The surface this nanobody covers is built mostly from helices, with loops alongside, and it mixes aromatic side chains with acids, amides and lysines. It belongs to a ryanodine receptor Ryr domain-containing protein, of which the sequence here may be a single domain. Every structure and binding effect below, however believable, is computed rather than measured.

Target: MNDVAAIAKICHEVNRAYCLSLGDESQPKWEDAPQWQRDSAINGVEFHLNNETTPEQSHENWMKDKVADGWVYGEVKDPEKKTHPCMVPYAQLPLEQRTKDYLFKAVVDSYK

Starting nanobody: EVKLVESGGGLVQPGGSLRLSCAASGRISNLVIMGWYRQTPGKQRDLVAGISKDGSTDYGDSVKGRFTISRDNTKNTVYLQMNSLKPEDTAVYYCAAIPAYAPLDDDFDYWGQGTQVTVSS

Predicted complex (target, then binder):
Amino acid sequence: MNDVAAIAKICHEVNRAYCLSLGDESQPKWEDAPQWQRDSAINGVEFHLNNETTPEQSHENWMKDKVADGWVYGEVKDPEKKTHPCMVPYAQLPLEQRTKDYLFKAVVDSYK
Amino acid sequence: EVKLVESGGGLVQPGGSLRLSCAASGRISNLVIMGWYRQTPGKQRDLVAGISKDGSTDYGDSVKGRFTISRDNTKNTVYLQMNSLKPEDTAVYYCAAIPAYAPLDDDFDYWGQGTQVTVSS
């Protein structure tokens, strides 16, 4: 039986493993993640189960909202200055960021 | 522009109560997660409470049973009811939010200016 929370856990742990492969130990195990982080993953799974939005399209939606809120590119994320390193066209995002997006979507799509 | 405005902080005696409010304005329909963090000088911000769009809640261990987070989606406002306050609850309390479509592994984008809570005799 596949439920959204189970798929979200898989997505989270796949991402954590990828981060570890890059030397990034910042992601907690699913069981140790705060509920808001788990709920964010669940929301993403529900979204991809019900939509055929590509990672590029999702990024453009996010950027459109950020531009409207006055955010600009900055090397460091700073909510006070409204800078974000991902405020670039999707093709210009670092490979590791694009990889995370495609891994998430690939896991969800395998259940379709 | 999304803005988060906190209110309700102040000075209170131990054992007292305060209710914090965080009003969101601007393009707010896509705020998936909202929450409260607190910070004492020289330390990292600590999670106090979080609430998802569907009402799921989470609490820091030190506040479980004493604090309650709630969300009024019609007013785009999040509340933190703080009961049985202790001197160690003294901090600046920040409201924060995560929008939809955020990059994977991204954390809170939107932050308020903070409201001081002081618990002392």

Numbering runs sequentially along each chain, not by an antibody scheme. At the start, much of the contact comes from CDR3, the binder's third recognition loop, whose aspartates pair with target Lys66, Lys77 and Lys100. CDR1 touches target Trp36, Asn43 and Asp65, while CDR2 lies against target Gln35 and Asp39. Each round mutates the best design so far.

What happens when S56N swaps a CDR2 serine for asparagine?

Prediction: The variant scores above the starting design. Binder Ser56 only grazes target Gln35 and Asp39, whereas Asn56 rests against both and hydrogen-bonds to Asp39. The longer amide probably spans a gap that the hydroxyl cannot. Elsewhere, binder Asp107 gains contact with target Trp36, and binder Asp58 loses its hydrogen bond to the target's Gln35 backbone. S56N is carried forward.

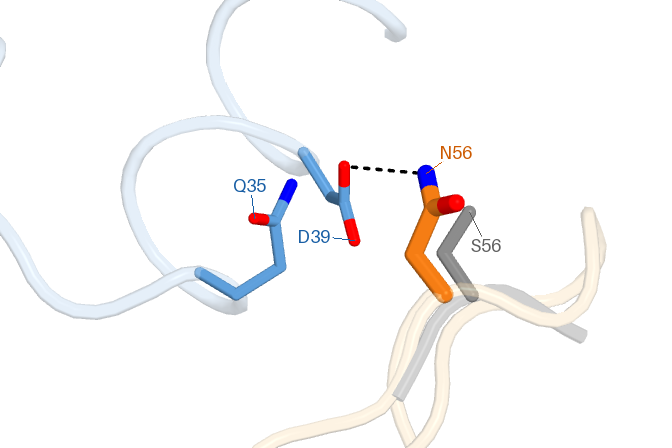
S56N beside target Gln35 and Asp39, with the old side chain gray, the new one orange and target residues blue. Each close-up shows one of several predicted models, with close polar atoms joined by dashes; the description keeps to bonds found in a majority of the models.

How does the design respond to R27K + P103G, in CDR1 and CDR3?

Prediction: It scores far below the best design so far, and both mutations are dropped. Beforehand, binder Arg27 forms a salt bridge with target Asp65, and binder Pro103 sits against target Trp62 and Cys86. The variant cannot be placed reliably, so its contacts are unknown. Lysine keeps the charge, while glycine removes a packing surface and loosens the backbone, making P103G the likelier, though unproven, cause.

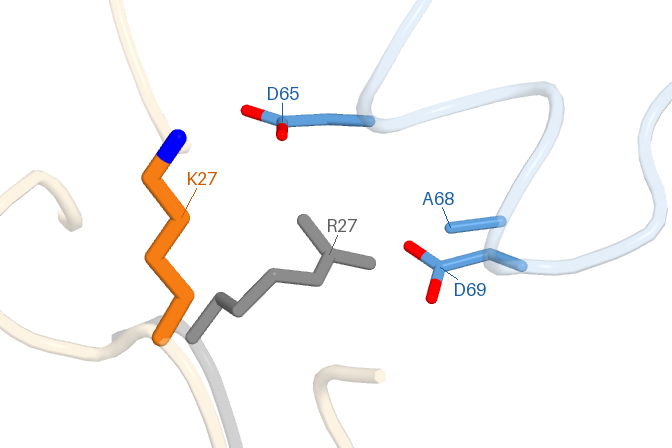
R27K overlaid on the earlier design's pose, near target Asp65, Ala68 and Asp69.

What about V32A + D109E, which shortens a CDR1 side chain and lengthens a CDR3 acid?

Prediction: This pair scores far below the best design so far and is discarded. Binder Val32 originally touches target Asn43, while binder Asp109 lies against target Trp71 and forms salt bridges with target Lys66 and Lys77. No dependable arrangement emerges for the variant. Glutamate may be too long for that site despite its matching charge, but the smaller residue at position 32 could also contribute.

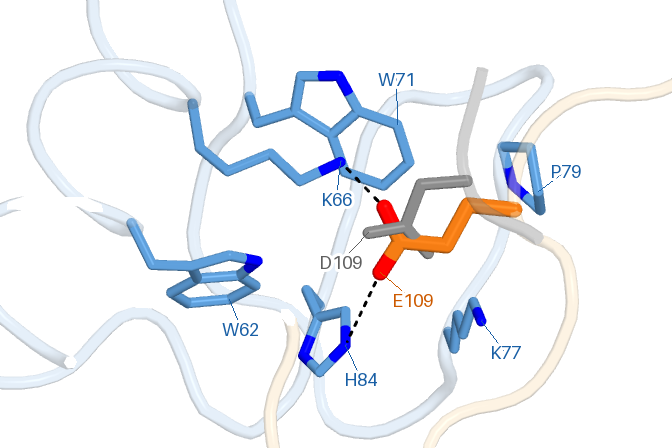
D109E among target Trp62, Lys66, Trp71, Lys77, Pro79 and His84.

What does D109I, in CDR3, do on its own?

Prediction: The mutant scores far below the best design so far, so Asp109 stays. This single change is enough to leave the binder's position on the target uncertain. Isoleucine could in principle pack against target Trp71, but it offers no charge to target Lys66 and Lys77, which suggests that their salt bridges help anchor the loop.

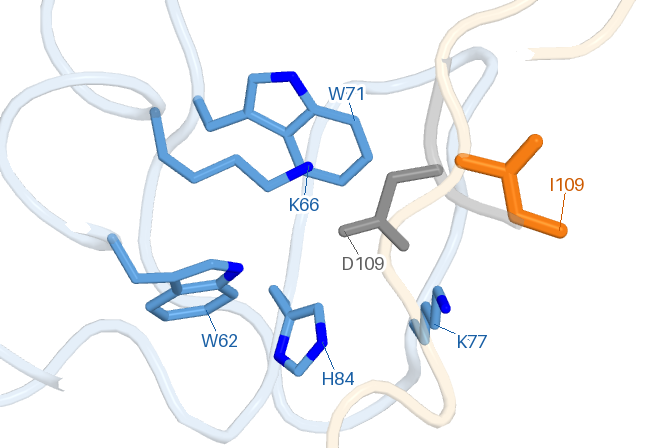
D109I superimposed on the earlier design's pose, with target Trp62, Lys66, Trp71, Lys77 and His84.

Where does A102P + L104I, both in CDR3, take the design?

Prediction: It scores above the best design so far, and both mutations are kept. Binder Leu104 contacts target Asn15, Lys100 and Phe104. Ile104 trades Asn15 for target Asp101 and adds a backbone hydrogen bond to target Gln97. Binder position 102 hardly reaches the target as either alanine or proline. The branched isoleucine may fit better, or proline may steady the loop, and this round cannot separate the two.

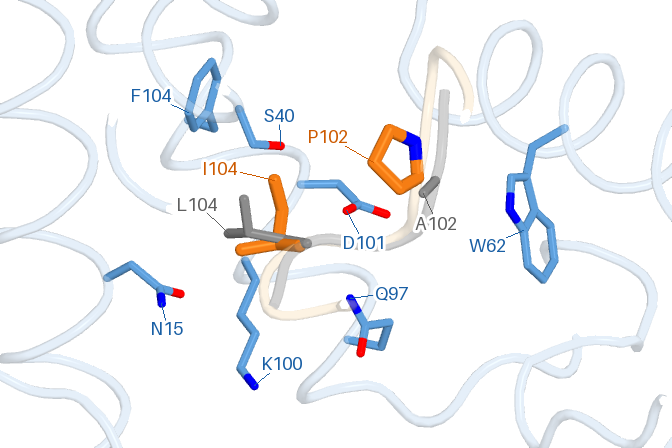
A102P + L104I with target Asn15, Ser40, Trp62, Gln97, Lys100, Asp101 and Phe104.

What follows when D58T removes a charge from CDR2?

Prediction: The result scores below the best design so far, and Asp58 is retained. Both aspartate and threonine lean on target Gln35, and binder Ile33 even gains contact with target Ser40. The contacts do not explain the decline.

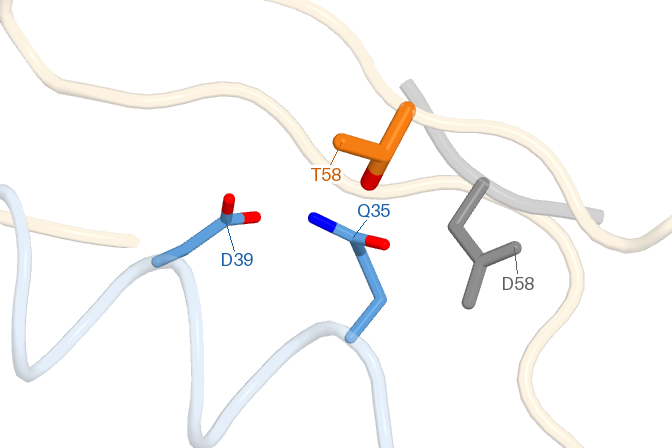
D58T next to target Gln35 and Asp39.

How does CDR3 take I104L + D107N?

Prediction: The combination scores far below the best design so far and is set aside. Binder Leu104 returns to target Asn15 and leaves Asp101, keeping the backbone bond to Gln97. Binder Asn107 still touches target Trp36 and bonds through its backbone to target Lys77, but a neutral hydrogen bond replaces the salt bridge to that lysine. Binder Ser52, Asp109 and Trp111 also lose some packing. Since earlier designs accommodate Leu104, the missing charge is the stronger suspect.

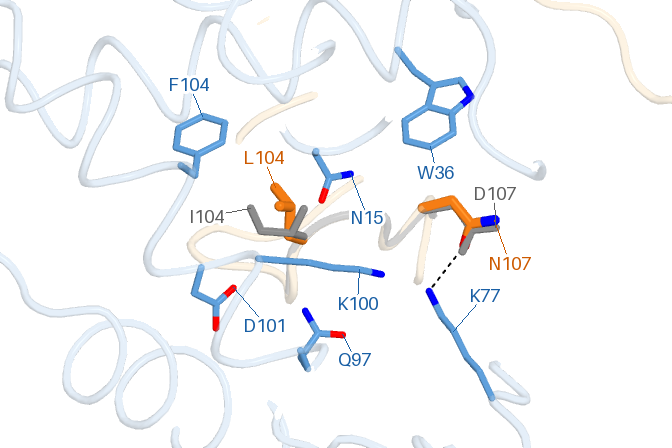
I104L + D107N amid target Asn15, Trp36, Lys77, Gln97, Lys100, Asp101 and Phe104.

What comes of K53Y + Y101V, adding a ring to CDR2 and taking one from CDR3?

Prediction: This variant scores far below the best design so far, and neither mutation is kept. Binder Lys53 brushes target Asn43, and Tyr53 finds no consistent partner. Binder Tyr101 lies against target Phe47 and Asn61, while Val101 reaches only Phe47. Binder Tyr110 gains a hydrogen bond to target Lys66. These modest shifts hardly account for so large a fall. Valine's branching may disturb the loop, or the change at position 53 may matter.

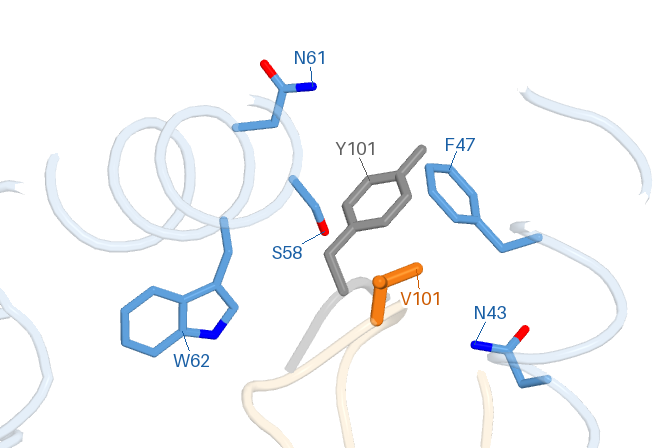
Y101V facing target Asn43, Phe47, Ser58, Asn61 and Trp62.

And if neighboring CDR3 positions change together, as in A100L + Y101N?

Prediction: The new design scores above the best design so far and takes its place. Binder Ala100 scarcely meets target Trp62, but Leu100 settles against target Asn43 and Phe47. Binder Asn101 keeps the Phe47 contact while giving up target Asn61, and binder Tyr110 gains a hydrogen bond to target Lys66. Leucine covering an aromatic surface is a plausible source of the gain, though it is not tested alone. In this setting, position 101 needs no ring.

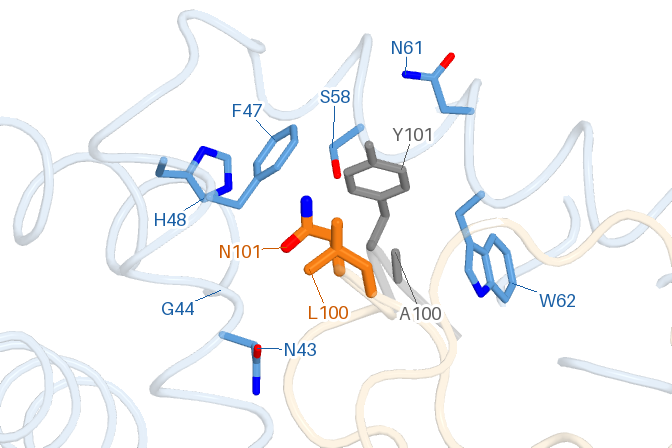
A100L + Y101N with target Asn43, Phe47, Asn61, Trp62 and their neighbors.

What is the effect of I33V + T57L + I98L, one mutation in each CDR?

Prediction: Together they score above the best design so far, and all are carried forward. Binder Val33 keeps isoleucine's contact with target Trp36 but lets go of target Asp39. Binder Leu98 also holds Trp36 and newly reaches target Ser40. Position 57 of the binder only skims target Gln35 either way, and binder Asp106 gains packing against target Lys77. A snugger nonpolar fit around the tryptophan may be responsible, but no single mutation can be credited.

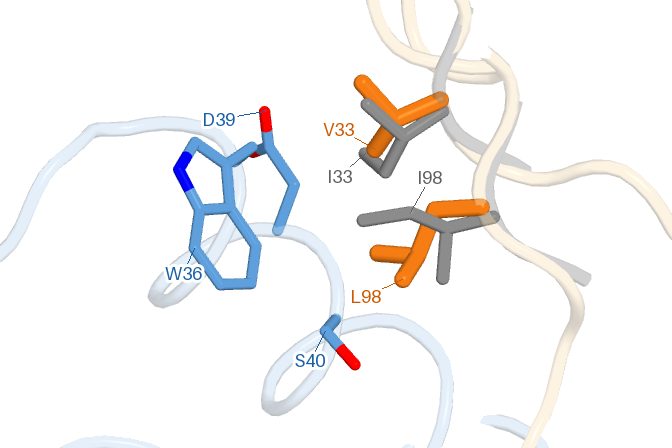
I33V + I98L around target Trp36, Asp39 and Ser40.

How does P102Q + D106E fare in CDR3?

Prediction: It scores below the best design so far and is not adopted. Binder Glu106 preserves aspartate's salt bridge to target Lys77 and hydrogen bond to target His84, but no longer packs against the lysine. Binder Gln102, like the proline, makes only glancing contact. Binder Ile104 gains target Asn15, yet both it and binder Phe108 lose their backbone hydrogen bonds, and binder Pro103 leaves target Cys86. Such scattered losses suggest a loop that sits less neatly.

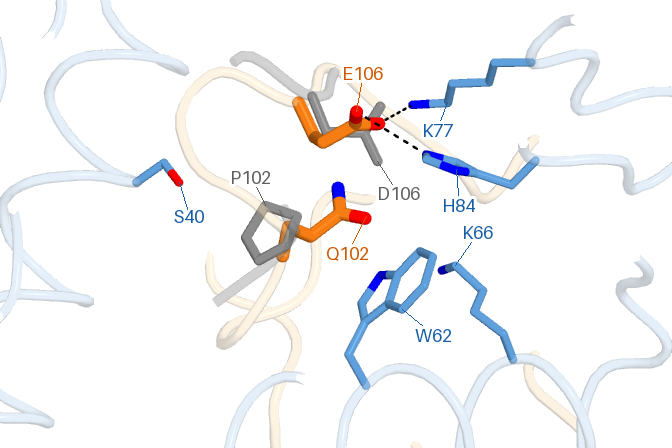
P102Q + D106E near target Ser40, Trp62, Lys66, Lys77 and His84.

What does D106K + D109T do to the same loop?

Prediction: The design scores far below the best design so far, and both aspartates remain. Binder Asp106 and Asp109 each pair with target Lys77, and Asp109 also with target Lys66. The variant has no trustworthy placement. Reversing one charge and neutralizing the other probably removes much of the attraction to these lysines, in line with D109I.

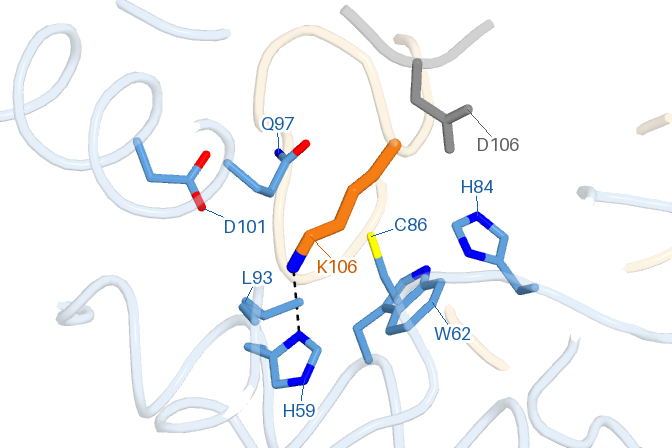
D106K with target His59, Trp62, His84, Cys86, Leu93, Gln97 and Asp101.

What happens with R27W + D58V + F108L, spread across the three CDRs?

Prediction: This set scores far below the best design so far and is left behind. Originally, binder Arg27 pairs with target Asp65 and Asp69, binder Asp58 bonds to the target's Gln35 backbone, and binder Phe108 rests on target Trp36. The variant docks differently: Trp27 meets target Gly23 and Glu25, Val58 meets target Glu75 and Val76, and Leu108 meets target Pro28, Pro34 and Trp36. The lost polar contacts may help set the orientation, and the new contacts apparently do not compensate.

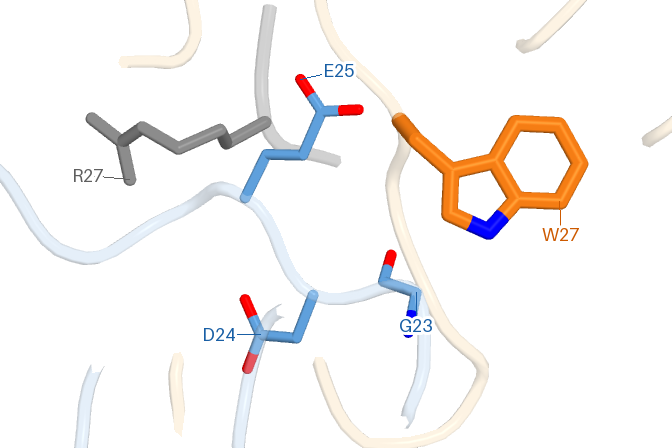
R27W near target Gly23, Asp24 and Glu25, with the earlier binder overlaid on the variant's pose.

What about Y110N, at the end of CDR3?

Prediction: Asparagine scores below tyrosine here, so Tyr110 stays. The binder's tyrosine hydrogen-bonds to target Lys66 and Asp69 and lies against the latter, whereas Asn110 holds no lasting contact. Binder Asn101 also loses target Phe47, although binder Glu1 gains a backbone bond to target Asp69. Asparagine can form hydrogen bonds but probably lacks the reach.

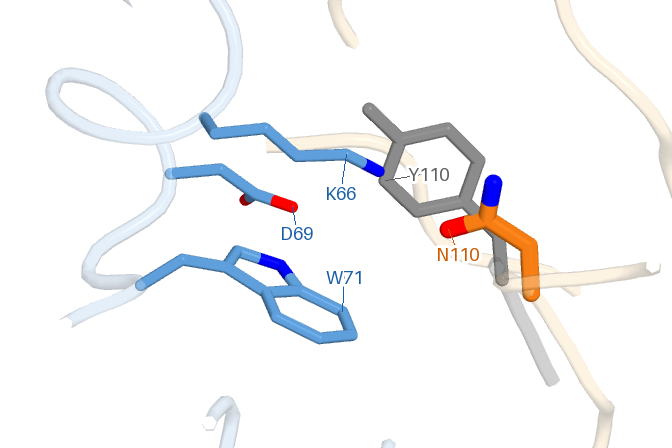
Y110N beside target Lys66, Asp69 and Trp71.

How does P102N + D107I + D109L, all within CDR3, turn out?

Prediction: It scores far below the best design so far and is rejected. Binder Pro102 has little direct contact, but binder Asp107 pairs with target Lys77, and binder Asp109 with target Lys66 and Lys77. The variant's docking is too uncertain to read. Nonpolar replacements would leave those lysines short of partners, a likely explanation, with the loss of proline's stiffness possibly adding to it.

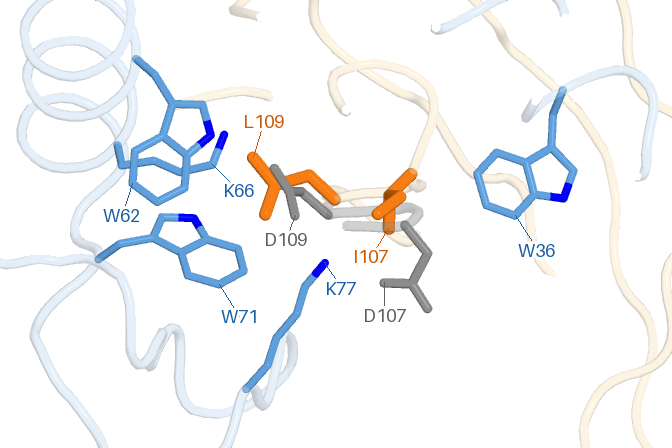
D107I + D109L laid over the earlier design's pose, with target Trp36, Trp62, Lys66, Trp71 and Lys77.

What results from N30F + I104L + D109R, in CDR1 and CDR3?

Prediction: The trio scores far below the best design so far, which stands unchanged. Binder Asn30 is only marginally in touch with target Asp65, and binder Ile104 nestles against target Lys100, Asp101 and Phe104. No convincing complex is found after mutation. Arginine at binder position 109 would put a positive charge where aspartate bridges target Lys66 and Lys77, making it the most probable cause.

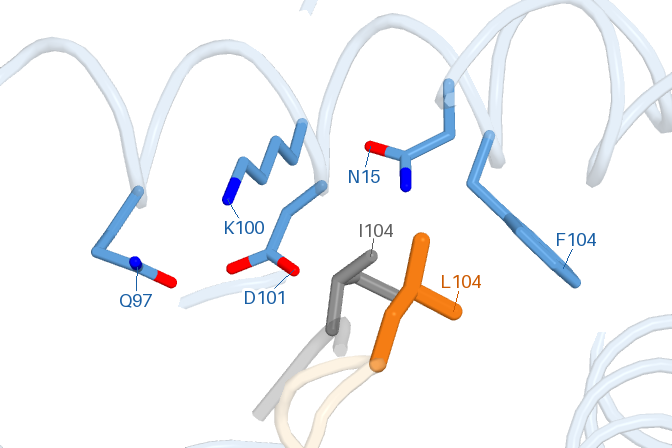
I104L among target Asn15, Gln97, Lys100, Asp101 and Phe104.

Where does V33T + S52T + L100K, again one mutation per CDR, land?

Prediction: It scores far below the best design so far, and nothing is kept. Binder Thr33 retains only a trace of valine's contact with target Trp36. Binder Lys100 finds no stable partner where leucine covers target Asn43 and Phe47. Binder Thr52 touches target Asp39 as serine does, and binder Phe108 loses its backbone bond to target Lys77. Polar side chains seem poorly suited to these two aromatic patches, although the individual costs are unknown.

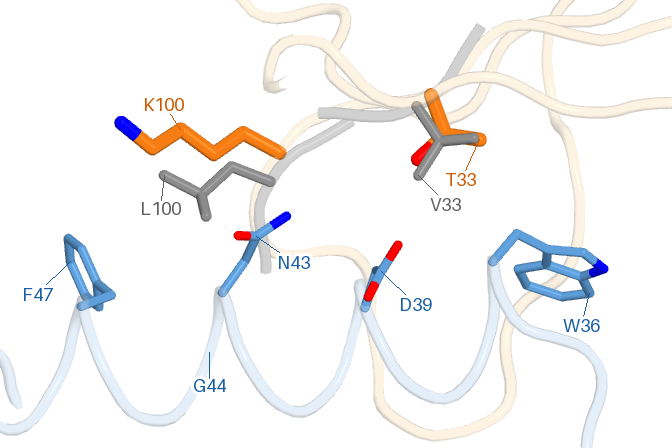
V33T + L100K with target Trp36, Asp39, Asn43, Gly44 and Phe47.

What if N101Q + Y110W enlarges two CDR3 side chains?

Prediction: The larger pair scores below the best design so far and is dropped. Binder Gln101 keeps target Phe47 and adds a hydrogen bond to target Ser58, and binder Val2 gains packing on target Asp69. However, binder Trp110 keeps only tyrosine's hydrogen bond to Asp69, losing the packing there and the bond to target Lys66. Binder Leu100 also slips off target Asn43. The losses appear to outweigh the gains.

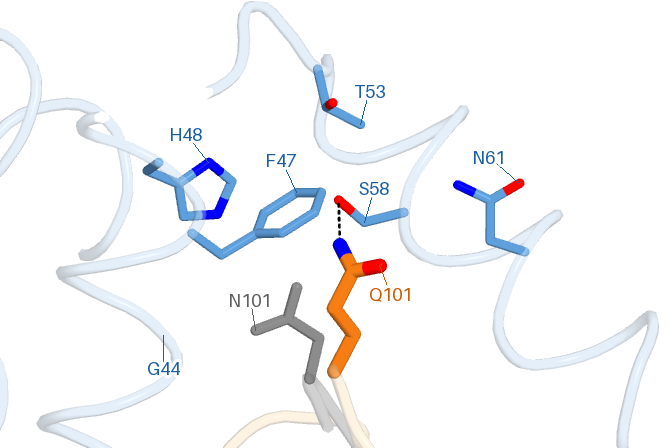
N101Q near target Gly44, Phe47, His48, Thr53, Ser58 and Asn61.

The best design overall carries I33V + S56N + T57L + I98L + A100L + Y101N + A102P + L104I. It scores far above the start, and its interface is predicted with confidence.

Final nanobody: EVKLVESGGGLVQPGGSLRLSCAASGRISNLVVMGWYRQTPGKQRDLVAGISKDGNLDYGDSVKGRFTISRDNTKNTVYLQMNSLKPEDTAVYYCAALPLNPPIDDDFDYWGQGTQVTVSS

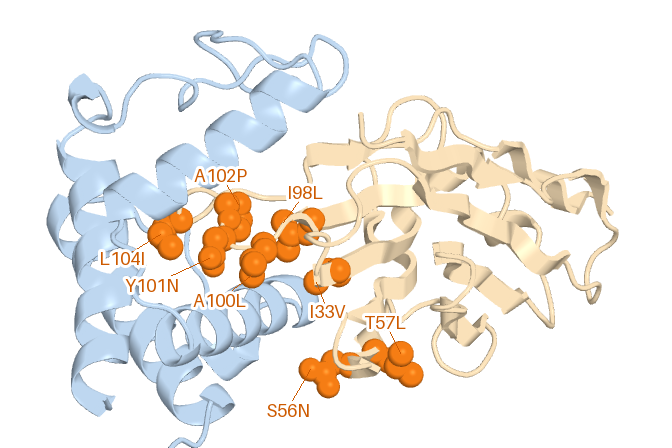
The whole final complex, with the target pale blue, the binder pale orange and side chains that differ from the start as orange spheres.

Above all, the predictions favor an acidic CDR3 facing the target's lysines. Binder Asp109, between target Lys66 and Lys77, has the clearest support, since every variant that replaces it falls far. Binder Asp106 and Asp107 also appear best left as aspartates, though they change only alongside other residues. Binder Asp105 pairs with target Lys100 but is untested.

Around these charges, the predictions favor nonpolar packing on the target's aromatic residues: binder Val33, Leu98 and Phe108 on target Trp36, Leu100 on target Phe47, Pro103 on target Trp62, and Ile104 on target Phe104. Those preferences come from combined mutations. Single mutations support binder Asn56 beside target Asp39, Asp58 beside target Gln35, and Tyr110 reaching target Lys66 and Asp69. For predicted binding, avoid neutralizing or reversing the CDR3 acids and placing polar groups at binder positions 33 and 100, and treat even a same-charge swap with care where a short side chain already reaches its partners.